Fitting an antibody to a plasmid stabilization protein

The surface this antibody covers spans a helix, neighbouring strands and a loop rich in hydrophobic side chains. It belongs to a plasmid stabilization protein from Cytophagales.

Target sequence: MQVYITPRAERNFDSIVDDIKQKWGQKTAKEFIQKVDEIFKLLKNYPLMGQVENNDIRGFQLSRQTRILYRIRDNKIIVLSFFDVRQDPKKKLG

Starting antibody variable domains: VH: QITLKESGPTLVKPTQTLTLTCTVSGFSLKKLLVNWIRQPPGKALEWLGVILSDGLFQYNAAFMSRLTITKDNSKNQVVLTMNNMDPVDTATYYCARFNDETPSMTFAYWGQGTLVTVSS VL: DIQMTQSPSSLSASVGDRVTITCKASQDIRNYVAWYQQKPGKAPKLLIYDASKRHTGVPDRFSGSGYGTDFTFTISSLQPEDIATYFCQQHSSIGFTFGQGTKLEIK

A model of the two together, with the target as the first chain:
């Protein structure tokens, strides 16, 4: 099963990485990238690991601050967004 | 040959901490996940949790406050720690691995189970 | 949490009978149901996953069907060695929940 990252999710990811680099340095940003890569490898093997939220959308809690939203369609994992409460507290309500 | 074996059996007093070790062989803990599941006498199975990697886990919300699962890939071990044990926690505890025929999260391989008794 | 409710809680049948056990989910779980057999003092044995797929080595007399919220497990011709408790599991979402079980006895 392949992982596809939407343009929105790519922008979310890049924004979070840049924020981590600025506030906590390159080493911490690299650790975050590695953790996300590890989660994508996990989801390839266990696509249903995320909690069903509504419709066909699943959420996976990466940390206290960051949640990955994805769906499974046509034998693909489609990453829809990365939600980070530190950057967008309004999405806490969605 | 795929095997999983829980340590024990264990007698624990109320409020004490339970520690169980699942020793596995025939597969890699780097690739395949081991879960903890328990069964109180005469009751349904209860999934407790799974460790994915260091700092990355999924726990049943009902146990999240007192449950820790860790693993050591080089020792082929997955360890359950459960704090503040109570007599209602008396159960057979199993470690179990997901089915490898499919991405489905079903439990195809089980240990024999270990009885944990919590009493004064 | 997704609740899984089994029916009946116990069942008595004769060798050769067709046995049917049902499981209802509290919400739509598509085909993400598994069925297990558990004999006294033993670990569960996976029989069916994805509602209808037999796990390797499971005899053809065991089958499953259903989609959405209503699921059926069937033993087409009951054998003496099938005395056990049978239960369903949702595998639609993390937090896996199990049915309470159906105790199957032979007359």
């Amino acid at each position: 099963m392949q992982v596809y990252i939407t343009p929105r999710a790519e922008r979310n990811f890049d924004s979070i990485v840049d924020d981590i680099k600025q506030k906590w340095g390159q080493k911490t940003a690299k650790e975050f990238i590695q953790k996300v890569d590890e989660i994508f490898k996990l989801l390839k093997n266990y696509p249903l690991m995320g909690q069903v939220e509504n419709n066909d959308i699943r959420g996976f809690q990466l940390s206290r601050q960051t949640r990955i939203l994805y769906r499974i369609r046509d034998n693909k994992i489609i990453v829809l967004s990365f939600f980070d409460v530190r950057q967008d507290p309004k999405k806490k309500l969605g | 040959q795929i095997t999983l074996k829980e340590s024990g059996p264990t007698l624990v007093k109320p409020t004490q901490t339970l520690t169980l070790t699942c020793t596995v062989s025939g597969f890699s803990l780097k690739k395949l996940l081991v879960n903890w599941i328990r069964q109180p006498p005469g009751k349904a199975l209860e999934w407790l949790g799974v460790i994915l990697s260091d700092g990355l886990f999924q726990y049943n919300a009902a146990f999240m406050s007192r449950l820790t699962i860790t693993k050591d890939n080089s020792k082929n071990q997955v360890v359950l720690t459960m704090n503040n044990m109570d007599p209602v926690d008396t159960a057979t505890y199993y470690c179990a691995r997901f089915n490898d025929e499919t991405p489905s999260m079903t439990f195809a391989y089980w240990g024999q189970g270990t009885l944990v008794t919590v009493s004064s | 949490d997704i609740q899984m409710t089994q029916s009946p809680s116990s069942l008595s049948a004769s060798v050769g009978d067709r046995v049917t056990i049902t499981c209802k989910a509290s919400q739509d779980i598509r085909n993400y149901v598994a069925w297990y057999q558990q004999k006294p003092g033993k670990a569960p044995k996976l029989l069916i996953y994805d509602a209808s797929k037999r796990h390797t080595g499971v005899p053809d007399r065991f089958s499953g069907s259903g989609y959405g919220t209503d699921f059926t497990f069937t033993i087409s011709s009951l054998q003496p060695e099938d005395i056990a408790t049978y239960f369903c599991q949702q595998h639609s979402s993390i937090g896996f929940t199990f049915g309470q079980g159906t105790k199957l006895e032979i007359k």

All structures and binding effects here are computed predictions, not laboratory measurements. H: marks the antibody's heavy chain, L: marks its light chain, and unprefixed residues belong to the target. Numbering runs sequentially along each chain. Each mutant is built on the running best, initially the starting design.

Problem: With H:leucine 33 to isoleucine and H:leucine 56 to tryptophan, does the antibody hold on as well as before?

Solution: No, it is predicted to hold less well. H:Ile33 still meets Tyr46, but H:Trp56 trades Phe60 for Leu62, and H:Ser53 loses its hydrogen bond to Glu38. The bulky ring may fit poorly between the helix and Phe60. The starting design stays.

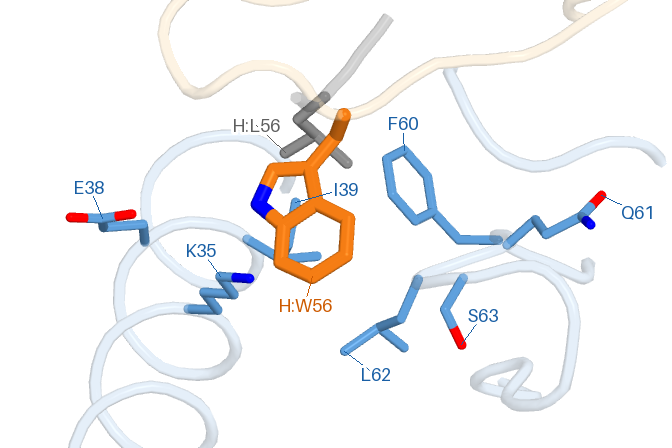
H:leucine 56 to tryptophan near Lys35, Ile39, Phe60 and Leu62, with the old side chain gray, the new one orange and target residues blue. Dashes in these pictures mark polar contacts in a single prediction; the text counts only contacts that most of the models share.

Problem: After H:leucine 52 to isoleucine, H:proline 103 to leucine and H:methionine 105 to lysine, is binding more or less avid?

Solution: Far less avid, by prediction, and no reliable placement emerges. Previously, H:Leu52 rests against Leu42 and Phe60, and H:Met105 against Tyr46, Leu48 and Met49. Burying a charged lysine among those hydrophobic groups is plausibly costly, though the other edits may contribute.

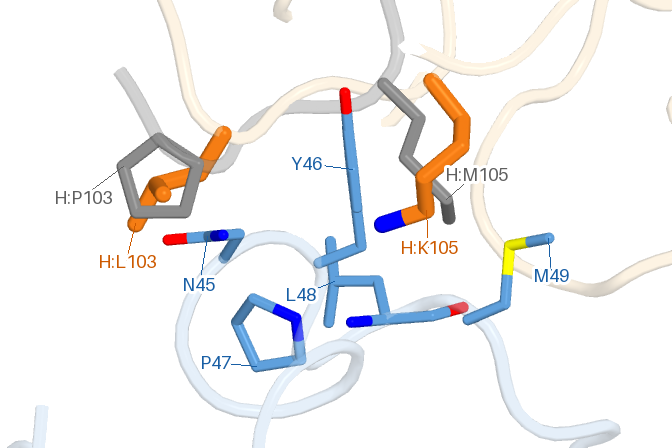
H:methionine 105 to lysine and H:proline 103 to leucine beside the loop from Asn45 to Met49.

Problem: What do H:leucine 52 to tryptophan, H:leucine 56 to tyrosine, H:phenylalanine 98 to leucine and L:serine 92 to glutamine do to the strength of the complex?

Solution: They weaken it greatly in the model, leaving the new contacts uncertain. Two larger rings might crowd Phe60, which both original leucines touch, while Tyr46 loses its aromatic partner H:Phe98.

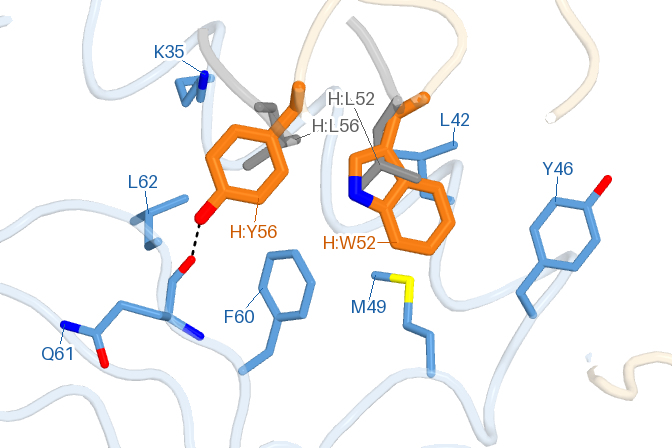
H:leucine 56 to tyrosine and H:leucine 52 to tryptophan near Lys35, Leu42 and Phe60.

Problem: Would H:leucine 33 to arginine, H:phenylalanine 98 to leucine and H:methionine 105 to tryptophan be a gain or a loss?

Solution: A large predicted loss, without a dependable bound structure. All three original side chains lie against Tyr46, so adding a charge while reshaping its neighbours probably disrupts one shared hydrophobic pocket.

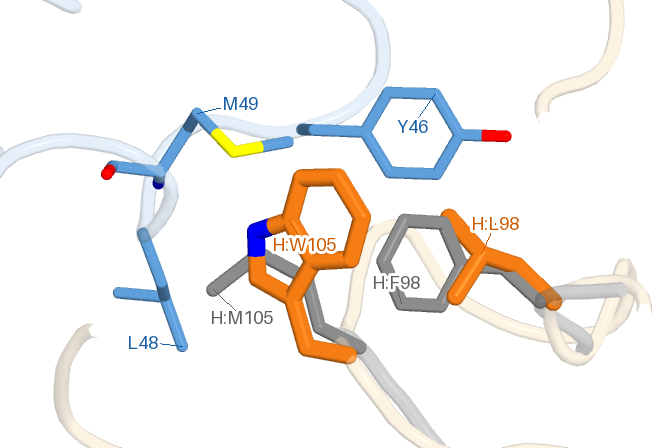
H:methionine 105 to tryptophan and H:phenylalanine 98 to leucine, overlaid on the earlier design's pose, beside Tyr46, Leu48 and Met49.

Problem: If a mutant carried H:leucine 33 to aspartate, H:leucine 52 to isoleucine and L:isoleucine 94 to phenylalanine, would it lose grip?

Solution: Yes, its modelled grip loosens sharply, and its position on the target becomes unclear. Aspartate puts a charge where leucine touches Tyr46, and phenylalanine may be too large for isoleucine's place against Met49 and Gln51. The starting design remains the running best.

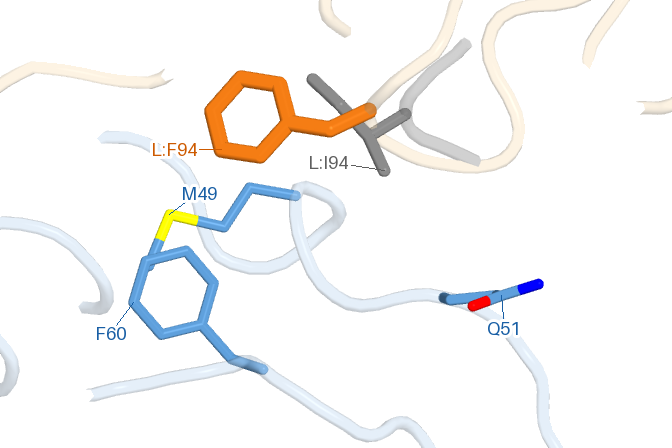
L:isoleucine 94 to phenylalanine near Met49, Gln51 and Phe60.

Problem: With H:serine 53 to threonine and H:serine 104 to threonine, does the mutant gain or lose affinity relative to the running best?

Solution: Neither, as predicted affinity is about the same. H:Thr53 only grazes Glu38, giving up serine's hydrogen bond. H:Thr104 now brushes Tyr46, and H:Leu33 picks up Leu42. These small changes may cancel, and neither edit is kept.

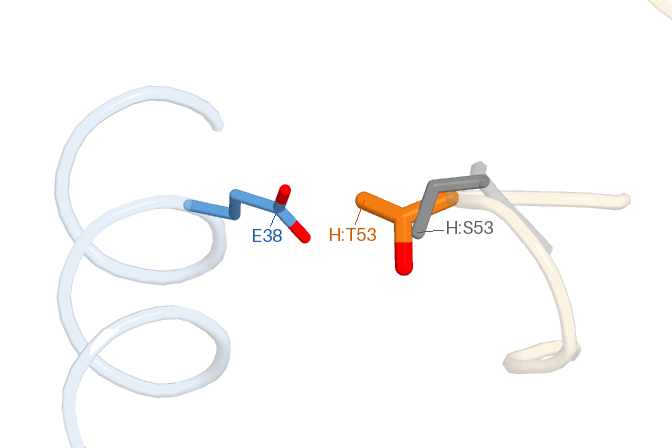
H:serine 53 to threonine beside Glu38.

Problem: With H:serine 53 to histidine, H:phenylalanine 98 to glutamine and H:methionine 105 to phenylalanine, does the antibody still hold on as well?

Solution: No, its computed hold is weaker. H:His53 keeps the bond to Glu38, H:Gln98 still meets Tyr46, and H:Gln58 gains Met49. However, H:Phe105 misses Leu48, and H:Leu52 leaves Phe60. Flexible methionine may follow the target's loop better than a rigid ring does.

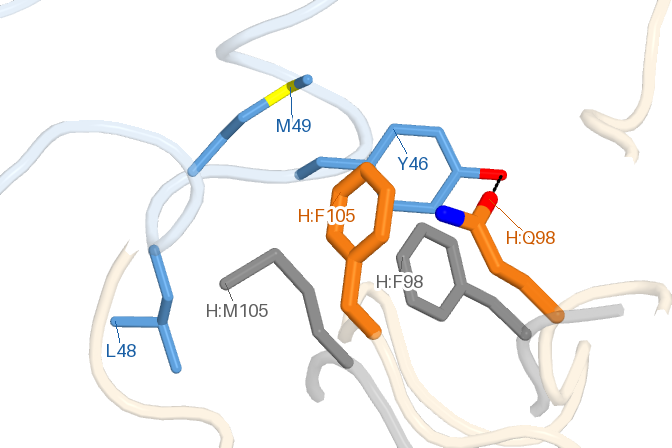
H:methionine 105 to phenylalanine and H:phenylalanine 98 to glutamine near Tyr46, Leu48 and Met49.

Problem: After H:proline 103 to lysine and L:histidine 91 to tyrosine, does the antibody bind more or less avidly?

Solution: More avidly, the prediction suggests. Where proline merely skims the loop, H:Lys103 settles against Asn45, perhaps helped by its longer reach. L:Tyr91 touches Leu48 as lightly as histidine does, and L:Ser93 loses its hydrogen bond to the Val52 backbone, so contacts explain the gain only partly. Both edits enter the running best.

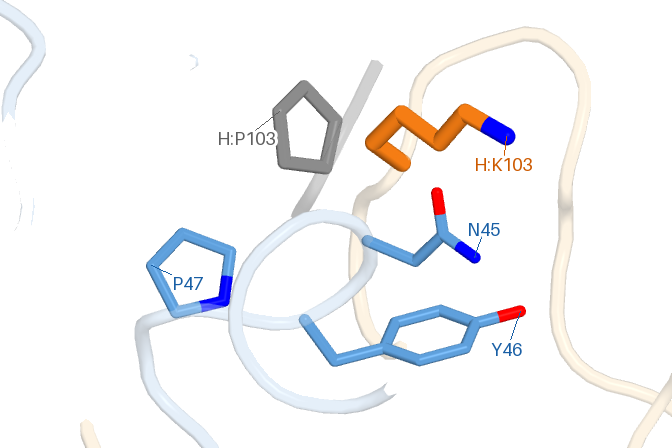
H:proline 103 to lysine beside Asn45, Tyr46 and Pro47.

Problem: What do H:leucine 52 to tyrosine, H:leucine 56 to isoleucine and L:serine 93 to asparagine do to the complex?

Solution: They are predicted to strengthen it. H:Tyr52 spans Leu42 and Phe60, whereas leucine in the running best reaches only Leu42. H:Ile56 adds Lys35 to its contacts with Ile39 and Phe60. L:Asn93 turns glancing contacts into close ones with Gln51 and Val52 and hydrogen-bonds to the Val52 backbone, while H:Gln58 bonds to the Met49 backbone. Broader hydrophobic cover and backbone pairing probably both help. All three edits carry forward.

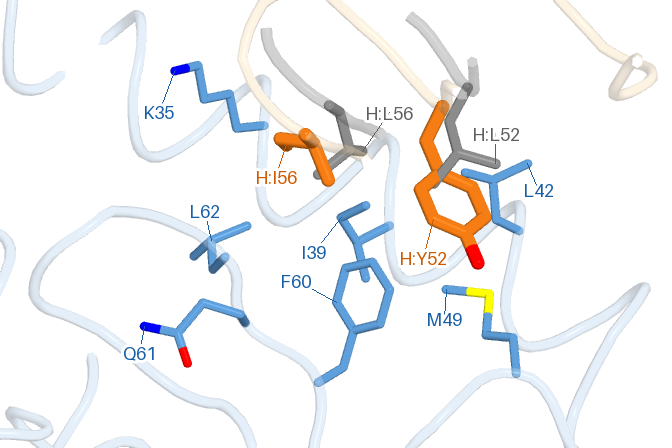
H:leucine 56 to isoleucine and H:leucine 52 to tyrosine near Lys35, Ile39, Leu42 and Phe60.

Problem: Would H:leucine 33 to tyrosine, H:tyrosine 52 to arginine and L:serine 92 to asparagine be a gain or a loss?

Solution: A predicted loss. H:Tyr33 exchanges Tyr46 for Met49. H:Arg52 bonds to the Gln61 backbone but leaves Leu42, and H:Ile56 loses Lys35, Ile39 and Phe60. L:Asn92 preserves the backbone bond with Arg58. The new polar contact apparently cannot repay the lost hydrophobic ones.

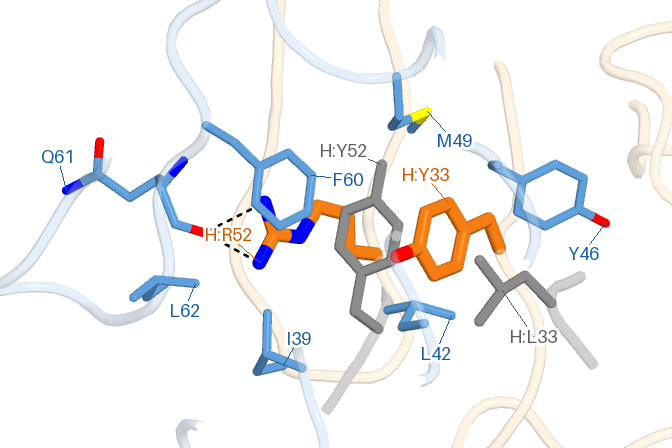
H:tyrosine 52 to arginine and H:leucine 33 to tyrosine near Leu42, Tyr46, Met49, Phe60 and Gln61.

Problem: Would a mutant with H:phenylalanine 57 to leucine, L:lysine 53 to serine, L:serine 92 to tyrosine and L:isoleucine 94 to proline lose grip?

Solution: No, its grip is expected to tighten. Where isoleucine meets only Gln51, L:Pro94 lies along Met49, Gly50 and Gln51, and its backbone hydrogen-bonds to Gln51. Proline's rigidity may hold the antibody loop in a matching shape. L:Tyr92 adds contact with Val52 and retains the bond to Arg58. The other two positions make no lasting target contact before or after. All four edits join the running best.

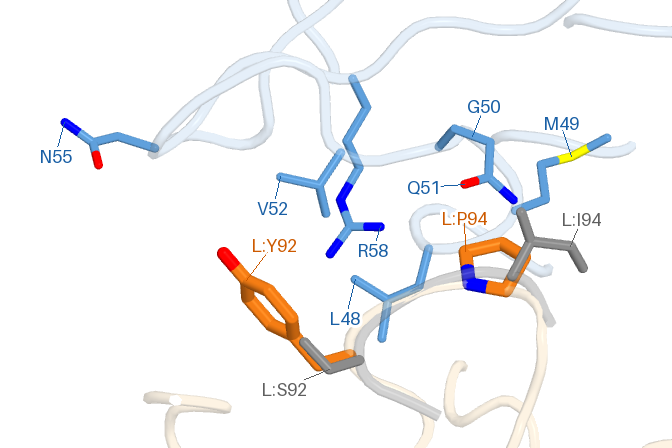
L:isoleucine 94 to proline and L:serine 92 to tyrosine near Met49, Gly50, Gln51, Val52 and Arg58.

Problem: Does affinity rise or fall with H:aspartate 54 to tyrosine, H:isoleucine 56 to leucine and L:proline 94 to isoleucine?

Solution: Predicted affinity falls. H:Tyr54 loses the bond that aspartate's backbone makes to Lys35, H:Leu56 swaps Phe60 for Leu62, and L:Ile94 touches only Gln51, without the hydrogen bond. The two reversals support the value of the residues they replace, although neither is tested alone.

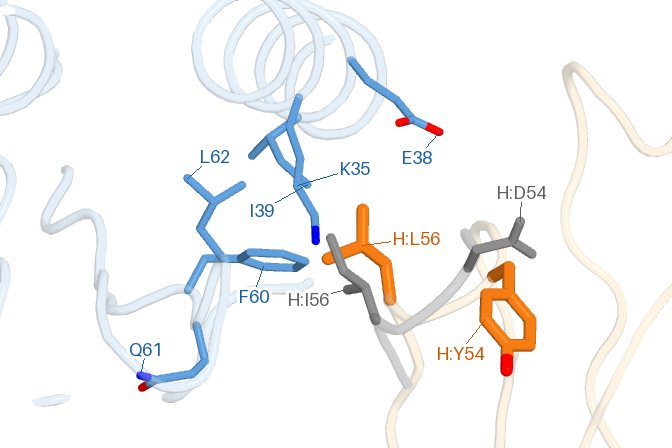
H:isoleucine 56 to leucine and H:aspartate 54 to tyrosine near Lys35, Ile39, Phe60 and Leu62.

Problem: With H:tyrosine 52 to aspartate, H:glutamine 58 to leucine, L:proline 94 to phenylalanine and L:phenylalanine 96 to leucine, does the antibody hold on as well?

Solution: No, its modelled hold is far weaker. Short, charged H:Asp52 keeps Leu42 but loses Met49 and Phe60. H:Leu58 touches both, yet lacks the amide that bonds to the Met49 backbone. L:Phe94 retains only Met49, and L:Leu96, like its predecessor, has no settled contact. H:Asp54 gains a salt bridge with Lys41 but nears the like-charged Glu38, while H:Ile56 loses Lys35 and Phe60. The fit seems disturbed across both chains.

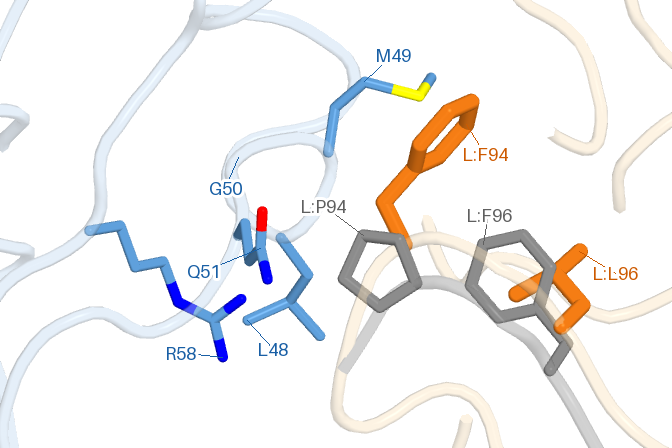
L:proline 94 to phenylalanine and L:phenylalanine 96 to leucine near Met49, Gly50 and Gln51.

Problem: After H:serine 53 to threonine, H:aspartate 54 to serine, H:methionine 105 to leucine and L:proline 94 to phenylalanine, is binding more or less avid?

Solution: Much less avid, as computed. H:Leu105 preserves methionine's contacts, and H:Thr53 gives up only a faint touch on Glu38. H:Ser54 loses the bond to Lys35, L:Phe94 loses Gly50 and Gln51, H:Ile56 leaves Phe60, and H:Gln58 no longer bonds to Met49. Removing proline is again a likely contributor.

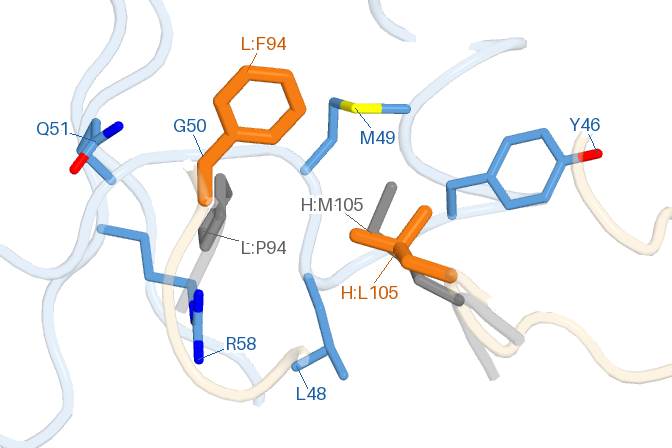
H:methionine 105 to leucine and L:proline 94 to phenylalanine near Tyr46, Leu48, Met49 and Gln51.

Problem: What do H:phenylalanine 98 to leucine and L:asparagine 93 to phenylalanine do to the strength of the complex?

Solution: They weaken it in the prediction. H:Leu98 still meets Tyr46. L:Phe93 touches Val52, but its ring cannot replace asparagine's hydrogen bond. Neighbouring L:Pro94 loses Met49 and its bond to Gln51, and H:Gln58 loses its bond to Met49, suggesting that these contacts support one another. Neither edit is kept.

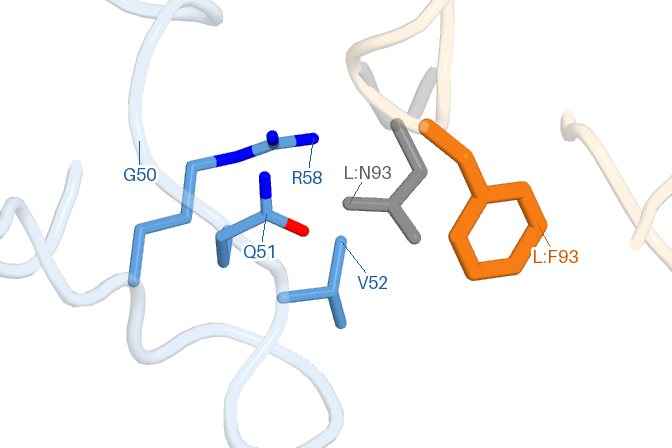
L:asparagine 93 to phenylalanine near Gly50, Gln51, Val52 and Arg58.

The best design overall carries the new residues H:Tyr52, H:Ile56, H:Leu57, H:Lys103, L:Ser53, L:Tyr91, L:Tyr92, L:Asn93 and L:Pro94. It is predicted to bind far better than the start, with a confidently modelled interface.

Final sequence: VH: QITLKESGPTLVKPTQTLTLTCTVSGFSLKKLLVNWIRQPPGKALEWLGVIYSDGILQYNAAFMSRLTITKDNSKNQVVLTMNNMDPVDTATYYCARFNDETKSMTFAYWGQGTLVTVSS VL: DIQMTQSPSSLSASVGDRVTITCKASQDIRNYVAWYQQKPGKAPKLLIYDASSRHTGVPDRFSGSGYGTDFTFTISSLQPEDIATYFCQQYYNPGFTFGQGTKLEIK

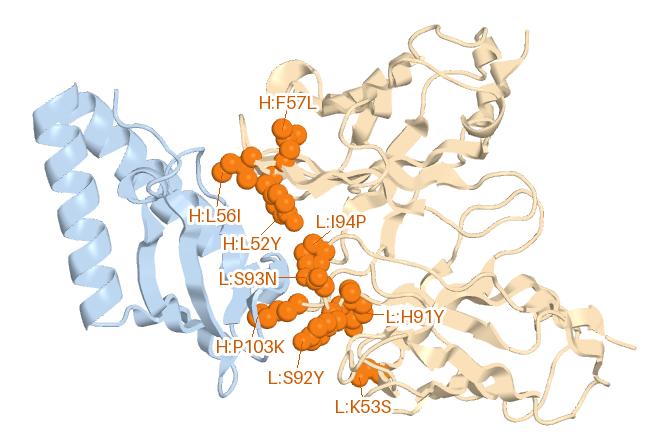
The whole final complex, with the target pale blue, the antibody pale orange and side chains that differ from the start as orange spheres.

The predictions favor hydrophobic cover over the target's loop: H:Leu33 and aromatic H:Phe98 against Tyr46, flexible H:Met105 across Tyr46, Leu48 and Met49, and L:Tyr32 and L:Tyr91 against Leu48. Long H:Lys103 reaches Met1 and Pro47 in the final complex. Alongside, the ring of H:Tyr52 bridges Leu42, Met49 and Phe60, and branched H:Ile56 meets Lys35, Ile39 and Phe60.

They also favor hydrogen bonds involving backbone atoms. The amides of H:Gln58 and L:Asn93 pair with the target's backbone, while the backbones of H:Asp54, aromatic L:Tyr92 and compact L:Pro94 engage Lys35, Arg58 and Gln51, respectively.

Because the edits come in groups, individual preferences remain inferences. The predictions argue against charges in place of H:Leu33, H:Tyr52 or H:Met105, large rings in place of H:Ile56, L:Asn93 or L:Pro94, and removing the ring of H:Phe98.